# Side-chain changes in a nanobody designed against deoxyribose-phosphate aldolase

Target, deoxyribose-phosphate aldolase: MPIEKEVLKEIAKIIDHTNIRKDATEEDIKKTCREAKKYGFRGVCVNPQWVKLVKKELEGTDIKVVCLVDPPIGDSPHSKRIKICQKAKKDGTDNLDVVINIPDVKHERWEKILRDLKEICQVLPTKVIIGSGYLTDEEIVRASQIVKKAGAFCVKTATEKDPLEHRELKEKFYHLKLMREGAPGLLVKAAGGIRTLSDAKEAIKAGADIIGTSSGVEIIEENLKHKVQYETLNRQS

Starting nanobody (VHH): QVQLVESGGGLVQAGGSLRLSCAASGFSISSYNMYWYRQAPGKEREWVAAIANDGKSTEYADSVKGRFTISRDNAKNTVYLQMNSLKPEDTAVYYCYVNGDDDYWGQGTQVTVSA

Backbone model:
């Protein structure tokens, strides 16, 4: 159906295709890049050591290089966080996807969080991951307010690893509402546990502007029903 | 005094183009990421585009991607928003924004797109 093909192309354009496995090889990362080019994904999200390779592999395309910084809970010292961000910029990343210091959120260290994120957001256009699965509703709203005040363009739910299970997926969609409430006018990115076309459509209906997933190929090719070829997804799950 | 002054807004038919300018004074934009936001009547102010301080990275809201281009001329201390293929939904006051020691907003420039 022509309409279904148009919908899938629109969904592909908002996917940050993700490979953040610690055991990923160079060939795994190159495969992630080839998939992003084949399906027209928004970006490729990787750990800092792969930014230079991804930049090279995506040369000549409009696909964004996205660098994940300080997972899973953002508790590295500020100086280390800044060094990672500055190196990622030098290596050619377009975006930083930086985890907020979740322990600082739990201890209500808002001024410290704000100063850390302000400096990071001045390095490059930044999405800030609040780890919504760790947070109460009030903490989600307050963290989102700080993310906006820091100068990020986007607030993001989680990394690929999430403390919640499939229950979190429904709550993650509710968390998007809270994030929009706390950071009106910013983009909202849903990530963690989004594996099927149905998941992606629900995230979009719930207000996601960007989707982070290692299952981008599965989402776009749902009608193929061939699970053997989802090697990257299985290794990250 | 930090000041941002937008210009270039106006009335245009759907499908048309406008180029907005944001002239900055009281600081050098060369050290800062710069942003465009917009606010339609009765709605929240929303982010539209961002450009890194060195001009090498740009980001756009999905609703404007492919149609709008943010750019900067650090020598003129000015940020631009080229808006092509305008739609009635783009009707808004457009604001230049910088997040430095404090948040600074321009006064805004009205863009009206007629059907």
């Amino acid at each position: 159906m022509p309409i279904e093909k148009e919908v899938l192309k629109e969904i592909a354009k908002i996917i940050d295709h993700t490979n953040i496995r610690k055991d990923a090889t160079e060939e795994d990362i190159k495969k992630t890049c080839r998939e992003a080019k084949k399906y027209g994904f928004r970006g490729v999200c990787v750990n800092p050591q792969w930014v230079k390779l991804v930049k090279k592999e995506l040369e000549g395309t409009d696909i964004k290089v996205v660098c994940l910084v300080d997972p899973p809970i953002g508790d590295s010292p500020h100086s280390k966080r800044i060094k990672i961000c500055q190196k990622a910029k030098k290596d050619g990343t377009d975006n930083l996807d930086v985890v907020i210091n979740i322990p600082d959120v739990k201890h209500e260290r808002w001024e410290k969080i704000l100063r850390d994120l302000k400096e990071i957001c001045q390095v490059l256009p930044t999405k800030v991951i609040i780890g919504s699965g760790y947070l109460t509703d009030e903490e989600i709203v307050r963290a989102s307010q700080i993310v906006k005040k820091a100068g990020a363009f986007c607030v993001k739910t989680a990394t690929e690893k999430d403390p919640l299970e499939h229950r979190e997926l429904k709550e993650k969609f509710y968390h998007l509402k809270l994030m929009r409430e706390g950071a009106p006018g910013l983009l909202v990115k849903a990530a963690g546990g989004i594996r099927t076309l149905s998941d992606a459509k629900e995230a979009i209906k719930a207000g996601a502007d960007i989707i982070g997933t290692s299952s981008g190929v599965e989402i776009i090719e749902e009608n193929l029903k061939h699970k053997v070829q989802y090697e990257t997804l299985n290794r990250q799950s | 005094q930090v000041q941002l002054v937008e210009s270039g807004g106006g009335l245009v038919q759907a499908g048309g183009s406008l180029r907005l300018s944001c002239a900055a004074s009281g600081f050098s934009i060369s050290s800062y990421n710069m942003y465009w936001y917009r606010q339609a009547p009765g709605k929240e102010r929303e982010w539209v585009a961002a450009i890194a301080n060195d001009g090498k990275s740009t980001e756009y809201a999905d609703s404007v991607k492919g149609r709008f281009t943010i750019s900067r001329d650090n020598a003129k201390n000015t940020v631009y928003l080229q808006m092509n293929s305008l739609k009635p939904e783009d009707t808004a006051v457009y604001y230049c924004y910088v997040n430095g020691d404090d948040d600074y907003w321009g006064q805004g420039t009205q863009v009206t797109v007629s059907a």

The site on the target combined a nonpolar patch (L124, P125, F153, L187) with basic residues (R42, K64, K89, K118, K149) and exposed backbone around C121, G151 and G185. The starting nanobody met it with all three CDRs and part of its framework. Residues are numbered sequentially along each chain, not by an antibody scheme.

All structures and binding effects described here were predicted computationally, and none is an experimental result. Each round made one change to the working design, the best nanobody up to that point.

## Round 1: D103→I

D103, in the binder's CDR3, only grazed target K118 and K149. Isoleucine was predicted to impair binding severely, and the change was dropped. The variant could not be placed reliably on the target. An acidic side chain probably suited these lysines even without close contact.

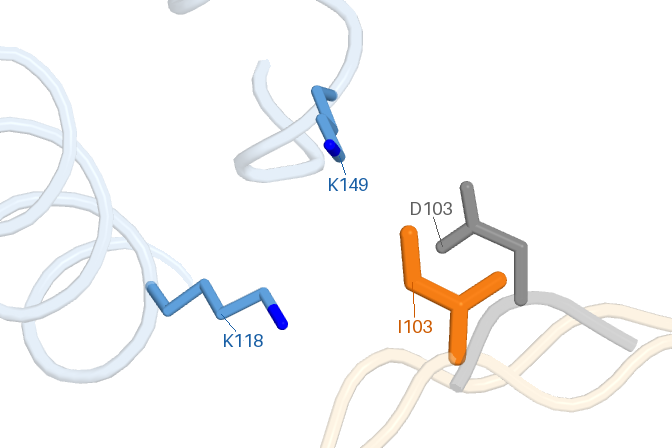
D103→I near target K118 and K149, with the old side chain gray, the new one orange and target residues blue. Throughout, dashed lines are the polar contacts of just the one model drawn; the discussion ignores those that don't recur across predictions.

## Round 2: S31→D

Binder S31, in CDR1, had no consistent contact with the target. The aspartate variant scored below the working design and was set aside. Its binding position was uncertain, and no lost serine contact explained the result.

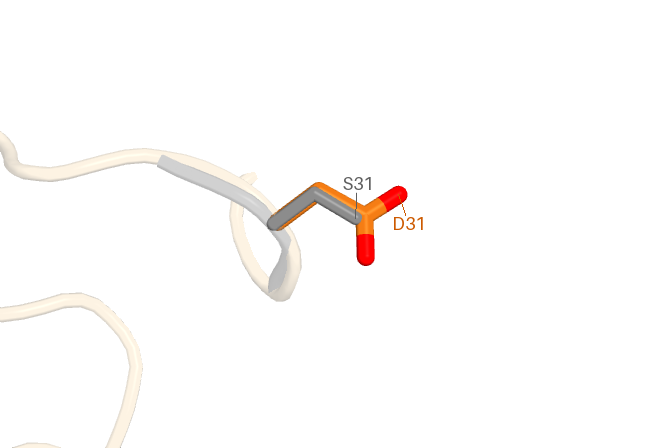
S31→D overlaid on the earlier design's pose, with no target residue near enough to draw.

## Round 3: G100→L

The backbone of G100 in CDR3 formed a hydrogen bond to target K118. Leucine was predicted to diminish binding, so glycine stayed. No dependable complex emerged; the loop may have needed glycine's flexibility or lacked room for a side chain.

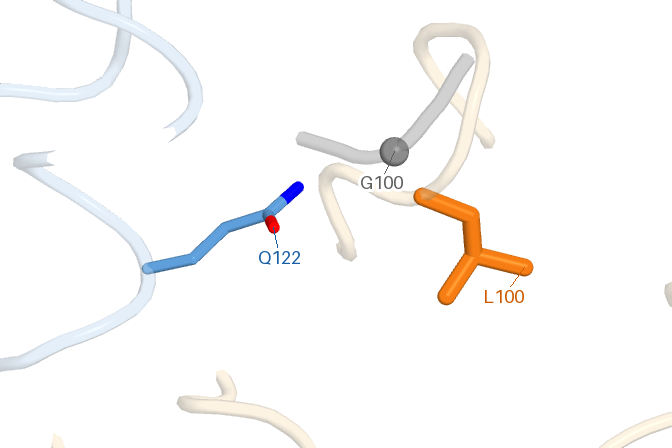
G100→L shown with target Q122.

## Round 4: Y35→T

Y35 in CDR1 was hydrogen-bonded to the backbone of target G151. Threonine was predicted to improve binding and entered the working design. T35 itself made no lasting target contact, so new bonds from this residue did not explain the gain. Removing the bulky ring may have let neighbouring residues settle better.

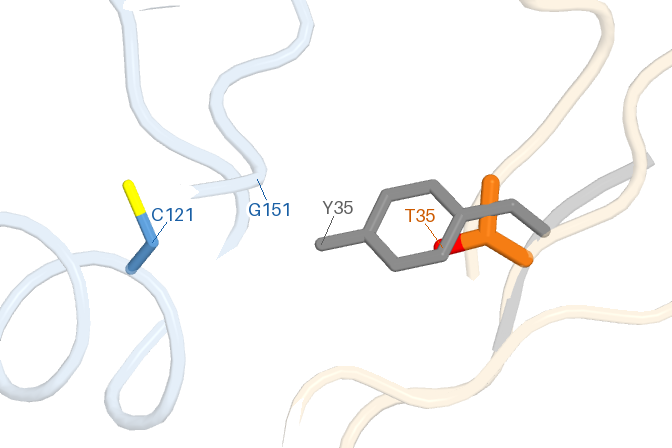
Y35→T beside target C121 and G151.

## Round 5: N33→D

In CDR1, N33 formed hydrogen bonds to the backbone of target C121 and Q122 and rested against Q122. Aspartate scored far below the working design and was discarded. The variant had no well-defined placement, plausibly because a charge was costly to bury beside backbone carbonyls and the target's nonpolar L124.

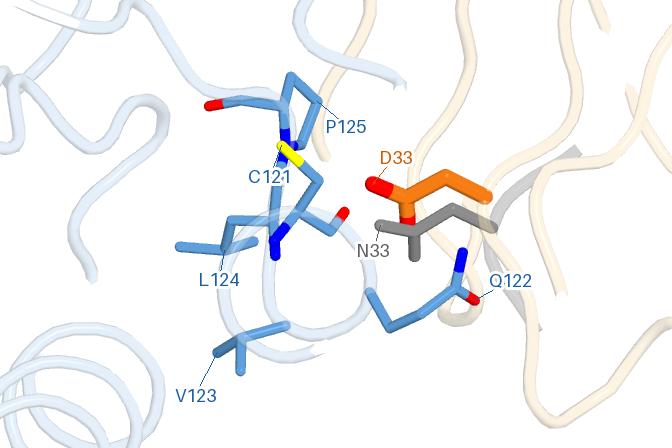
N33→D alongside the target segment from C121 to P125.

## Round 6: E59→M

E59 in CDR2 formed salt bridges with target R42 and K64, hydrogen-bonded to N95, and lay against K64, P125 and F153. Methionine was predicted to diminish binding sharply and was not kept. The arrangement of the complex became uncertain. Methionine could offer similar nonpolar contact, which suggested that the missing carboxylate was the problem.

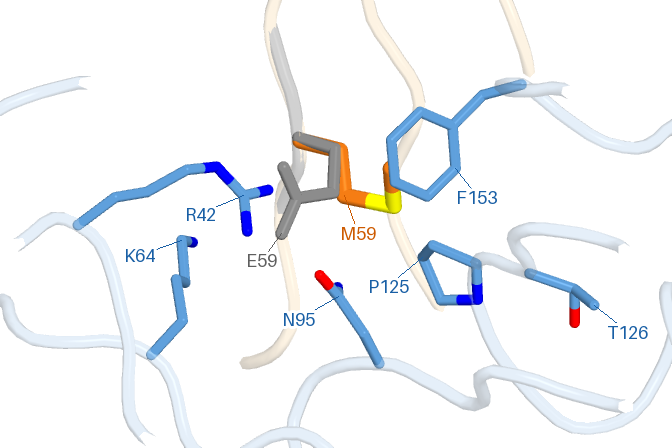
E59→M overlaid on the earlier pose, among target R42, K64, N95, P125 and F153.

## Round 7: E59→H

The same binder glutamate, paired with target R42 and K64, was changed to histidine. This variant scored far below the working design, and E59 remained. Again no reliable binding geometry was found. A shorter, mostly neutral ring presumably could not bridge two positive side chains.

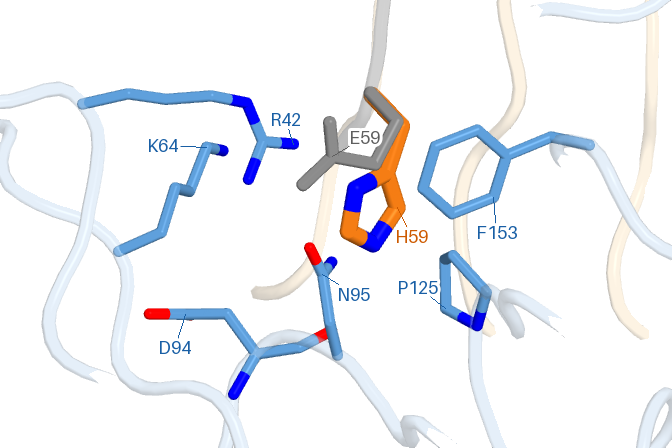
E59→H superimposed on the earlier pose, with target R42, K64, D94, N95, P125 and F153.

## Round 8: G100→Y

In the current working design, the backbone of binder G100 hydrogen-bonded to target Q122. Tyrosine was predicted to impair binding greatly and was rejected. As with leucine, the nanobody lacked a convincing placement, consistent with this part of CDR3 tolerating little bulk.

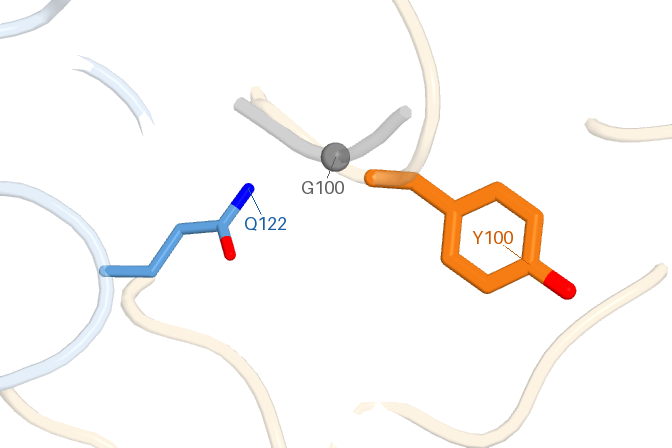
G100→Y laid onto the earlier pose, near target Q122.

## Round 9: S57→Y

S57 in CDR2 made a hydrogen bond to target D94. With tyrosine, the nanobody scored far below the working design, so serine was retained. No trustworthy complex was obtained. Although both residues carry a hydroxyl, tyrosine holds it much farther out, and its ring probably crowded the target loop.

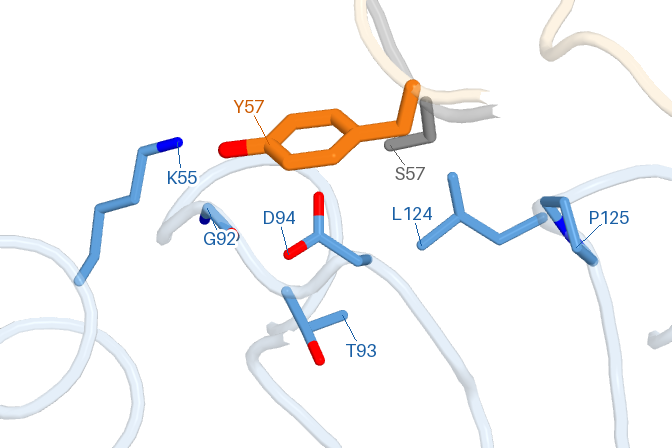
S57→Y overlaid on the earlier pose, with target K55, G92 to D94, L124 and P125.

## Round 10: A52→S

A52 in CDR2 lightly brushed target L124 and P125. Serine scored above the working design and was carried forward. S52 made the same faint contacts, leaving the gain unexplained, although its hydroxyl may have helped steady CDR2.

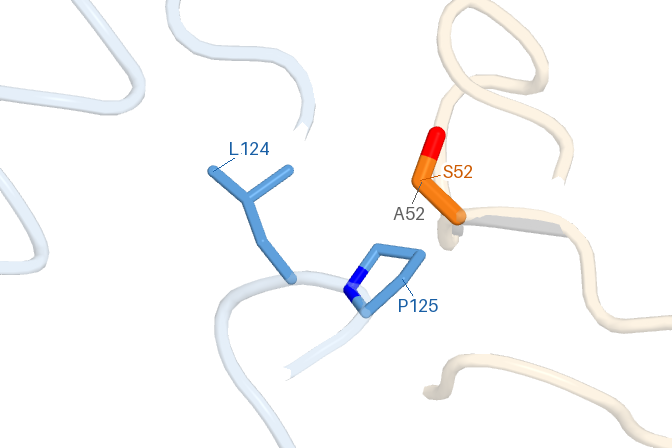
A52→S next to target L124 and P125.

## Round 11: N33→V

Binder N33 now hydrogen-bonded to the backbone of target C121 and leaned on L124. Valine was predicted to boost binding substantially and joined the working design.

V33 packed against target Q122 and L124 and used its own backbone to hydrogen-bond to Q122, while binder Y32 gained contact with Q122. Binder G100 lost its bond to Q122, and binder D62 no longer sat close to the like-charged target D209. Given the opposite result with aspartate, this position probably favored a compact nonpolar group that was easy to bury.

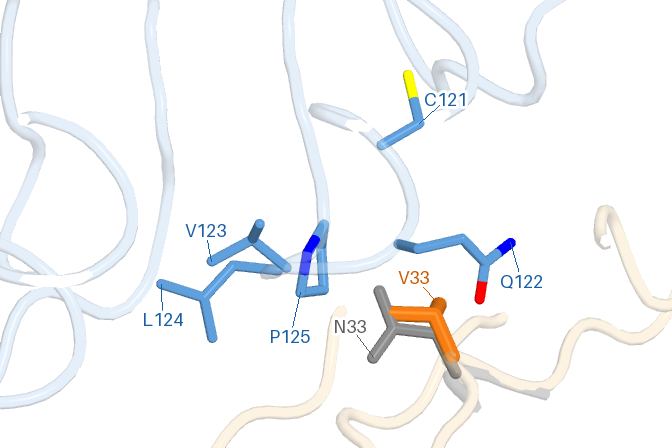
N33→V against target C121, Q122, V123, L124 and P125.

## Round 12: N99→D

N99 in CDR3 lay against target K118 and G151, hydrogen-bonded to the A150 backbone, and bonded through its own backbone to Q122. Aspartate was predicted to impair binding strongly and was not adopted.

D99 kept the K118 and Q122 contacts and added a salt bridge with K118, but lost A150 and G151. Unlike asparagine, aspartate cannot donate a side-chain hydrogen bond to a backbone carbonyl, and the new charge pair apparently did not compensate.

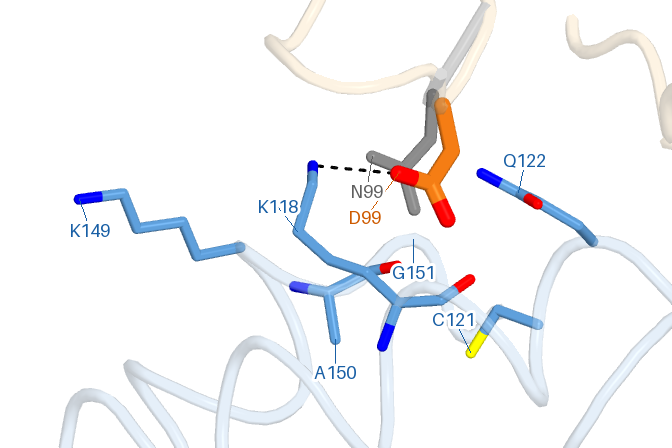
N99→D among target K118, C121, Q122 and K149 to G151.

## Round 13: K56→S

K56 in CDR2 had only marginal contact with target D94. Serine scored about level with the working design, which kept lysine. S56 skimmed target K89, D94 and L124, and the hydrogen bond from binder S57 shifted to the D94 backbone. The lysine side chain seemed to contribute little.

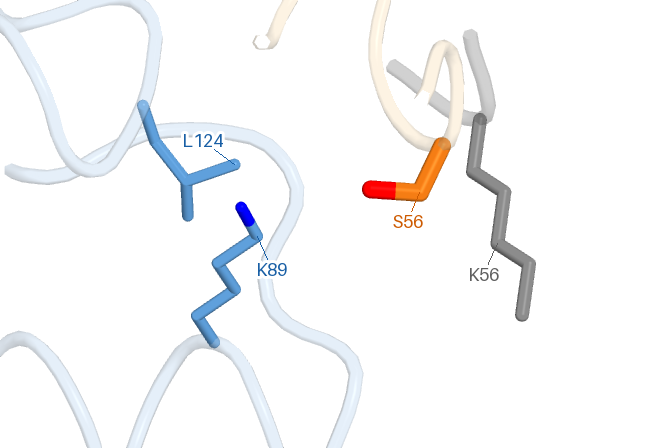
K56→S near target K89 and L124.

## Round 14: T58→E

T58 in CDR2 hydrogen-bonded through its backbone to target K64. Glutamate left predicted binding essentially unchanged and was not carried forward. E58 preserved that bond without adding a salt bridge, suggesting that the main chain did the work here.

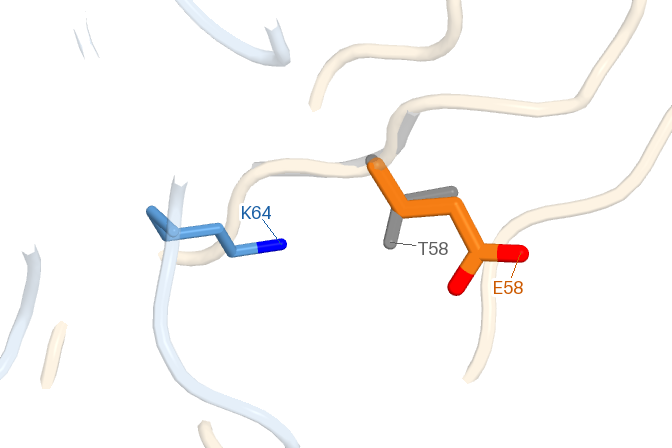
T58→E beside target K64.

## Round 15: D102→Y

D102 in CDR3 was just within reach of target K118. Tyrosine was predicted to diminish binding, so aspartate stayed. Y102 found no stable partner, and binder K65 no longer lay near the like-charged target R42. Losing negative charge near K118 may have outweighed that relief.

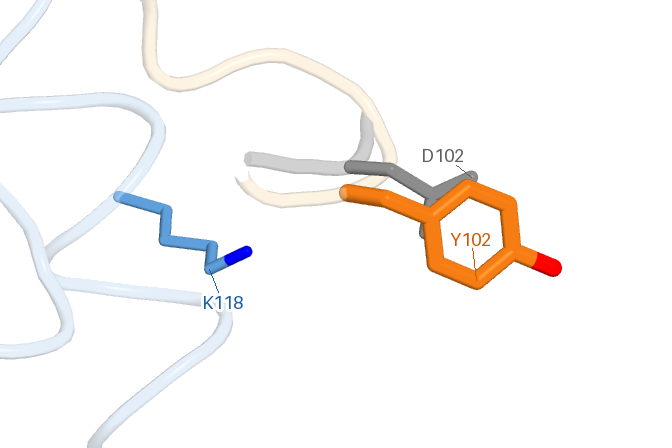
D102→Y shown with target K118.

## Round 16: D103→E

Binder D103 had by now formed a salt bridge with target K118. Glutamate scored about the same, and the working design was left as it was.

E103 rested on target K149 instead; binder G100 gained a backbone hydrogen bond to K118, while binder N99 stopped packing against it. Set beside the isoleucine result, this suggested that charge or polarity mattered more than the exact pairing.

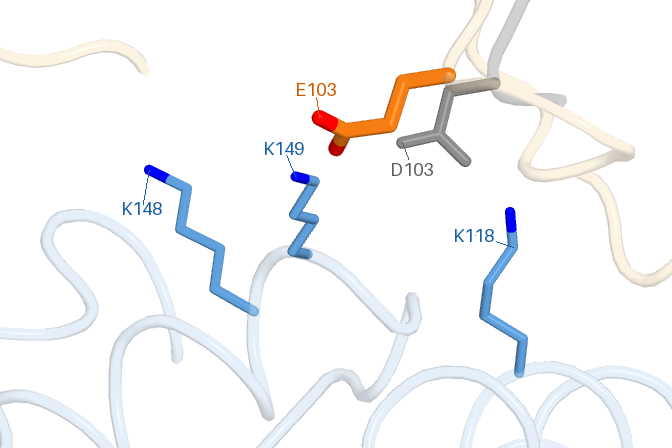
D103→E near target K118, K148 and K149.

## Final design

The best design carried N33→V/Y35→T/A52→S. It scored far above the starting nanobody, and its interface was predicted with confidence.

Final sequence: QVQLVESGGGLVQAGGSLRLSCAASGFSISSYVMTWYRQAPGKEREWVAAISNDGKSTEYADSVKGRFTISRDNAKNTVYLQMNSLKPEDTAVYYCYVNGDDDYWGQGTQVTVSA

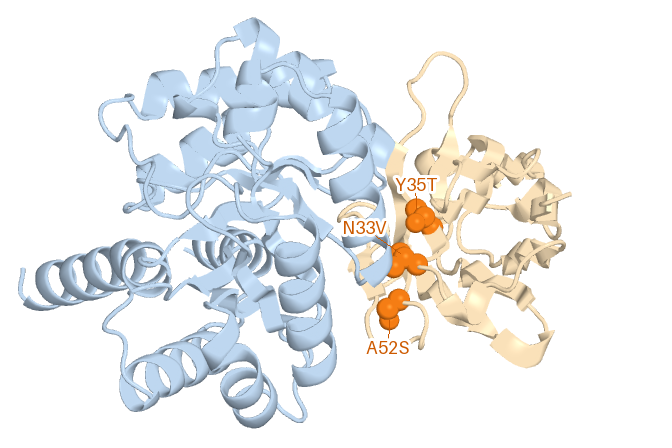
The whole final complex, with the target pale blue, the binder pale orange and the side chains of N33→V/Y35→T/A52→S as orange spheres.

## What this target wants from a binder

The predictions favored glutamate at binder position 59 to bridge target R42 and K64, a compact hydrophobic residue at 33 against target Q122 and L124, and asparagine at 99 to bond with the target's A150 backbone. Small residues suited the surroundings: T35, S52, G100, and S57 facing target D94. Acidic residues were preferred at 102 and 103 near the target's lysines, with either acid serving at 103. Binder W47 covered target F153 and L187, and binder N53 bonded to target K89, though neither was varied. Positions 56 and 58 each tolerated the one change tried.

The predictions disfavored bulk at binder positions 57 and 100 and loss of the acid at 59, 102 or 103. They also argued against adding negative charge simply because the site is basic: aspartate scored below the original residue at 31, and far below it at 33 and 99, where the side chain faced target backbone.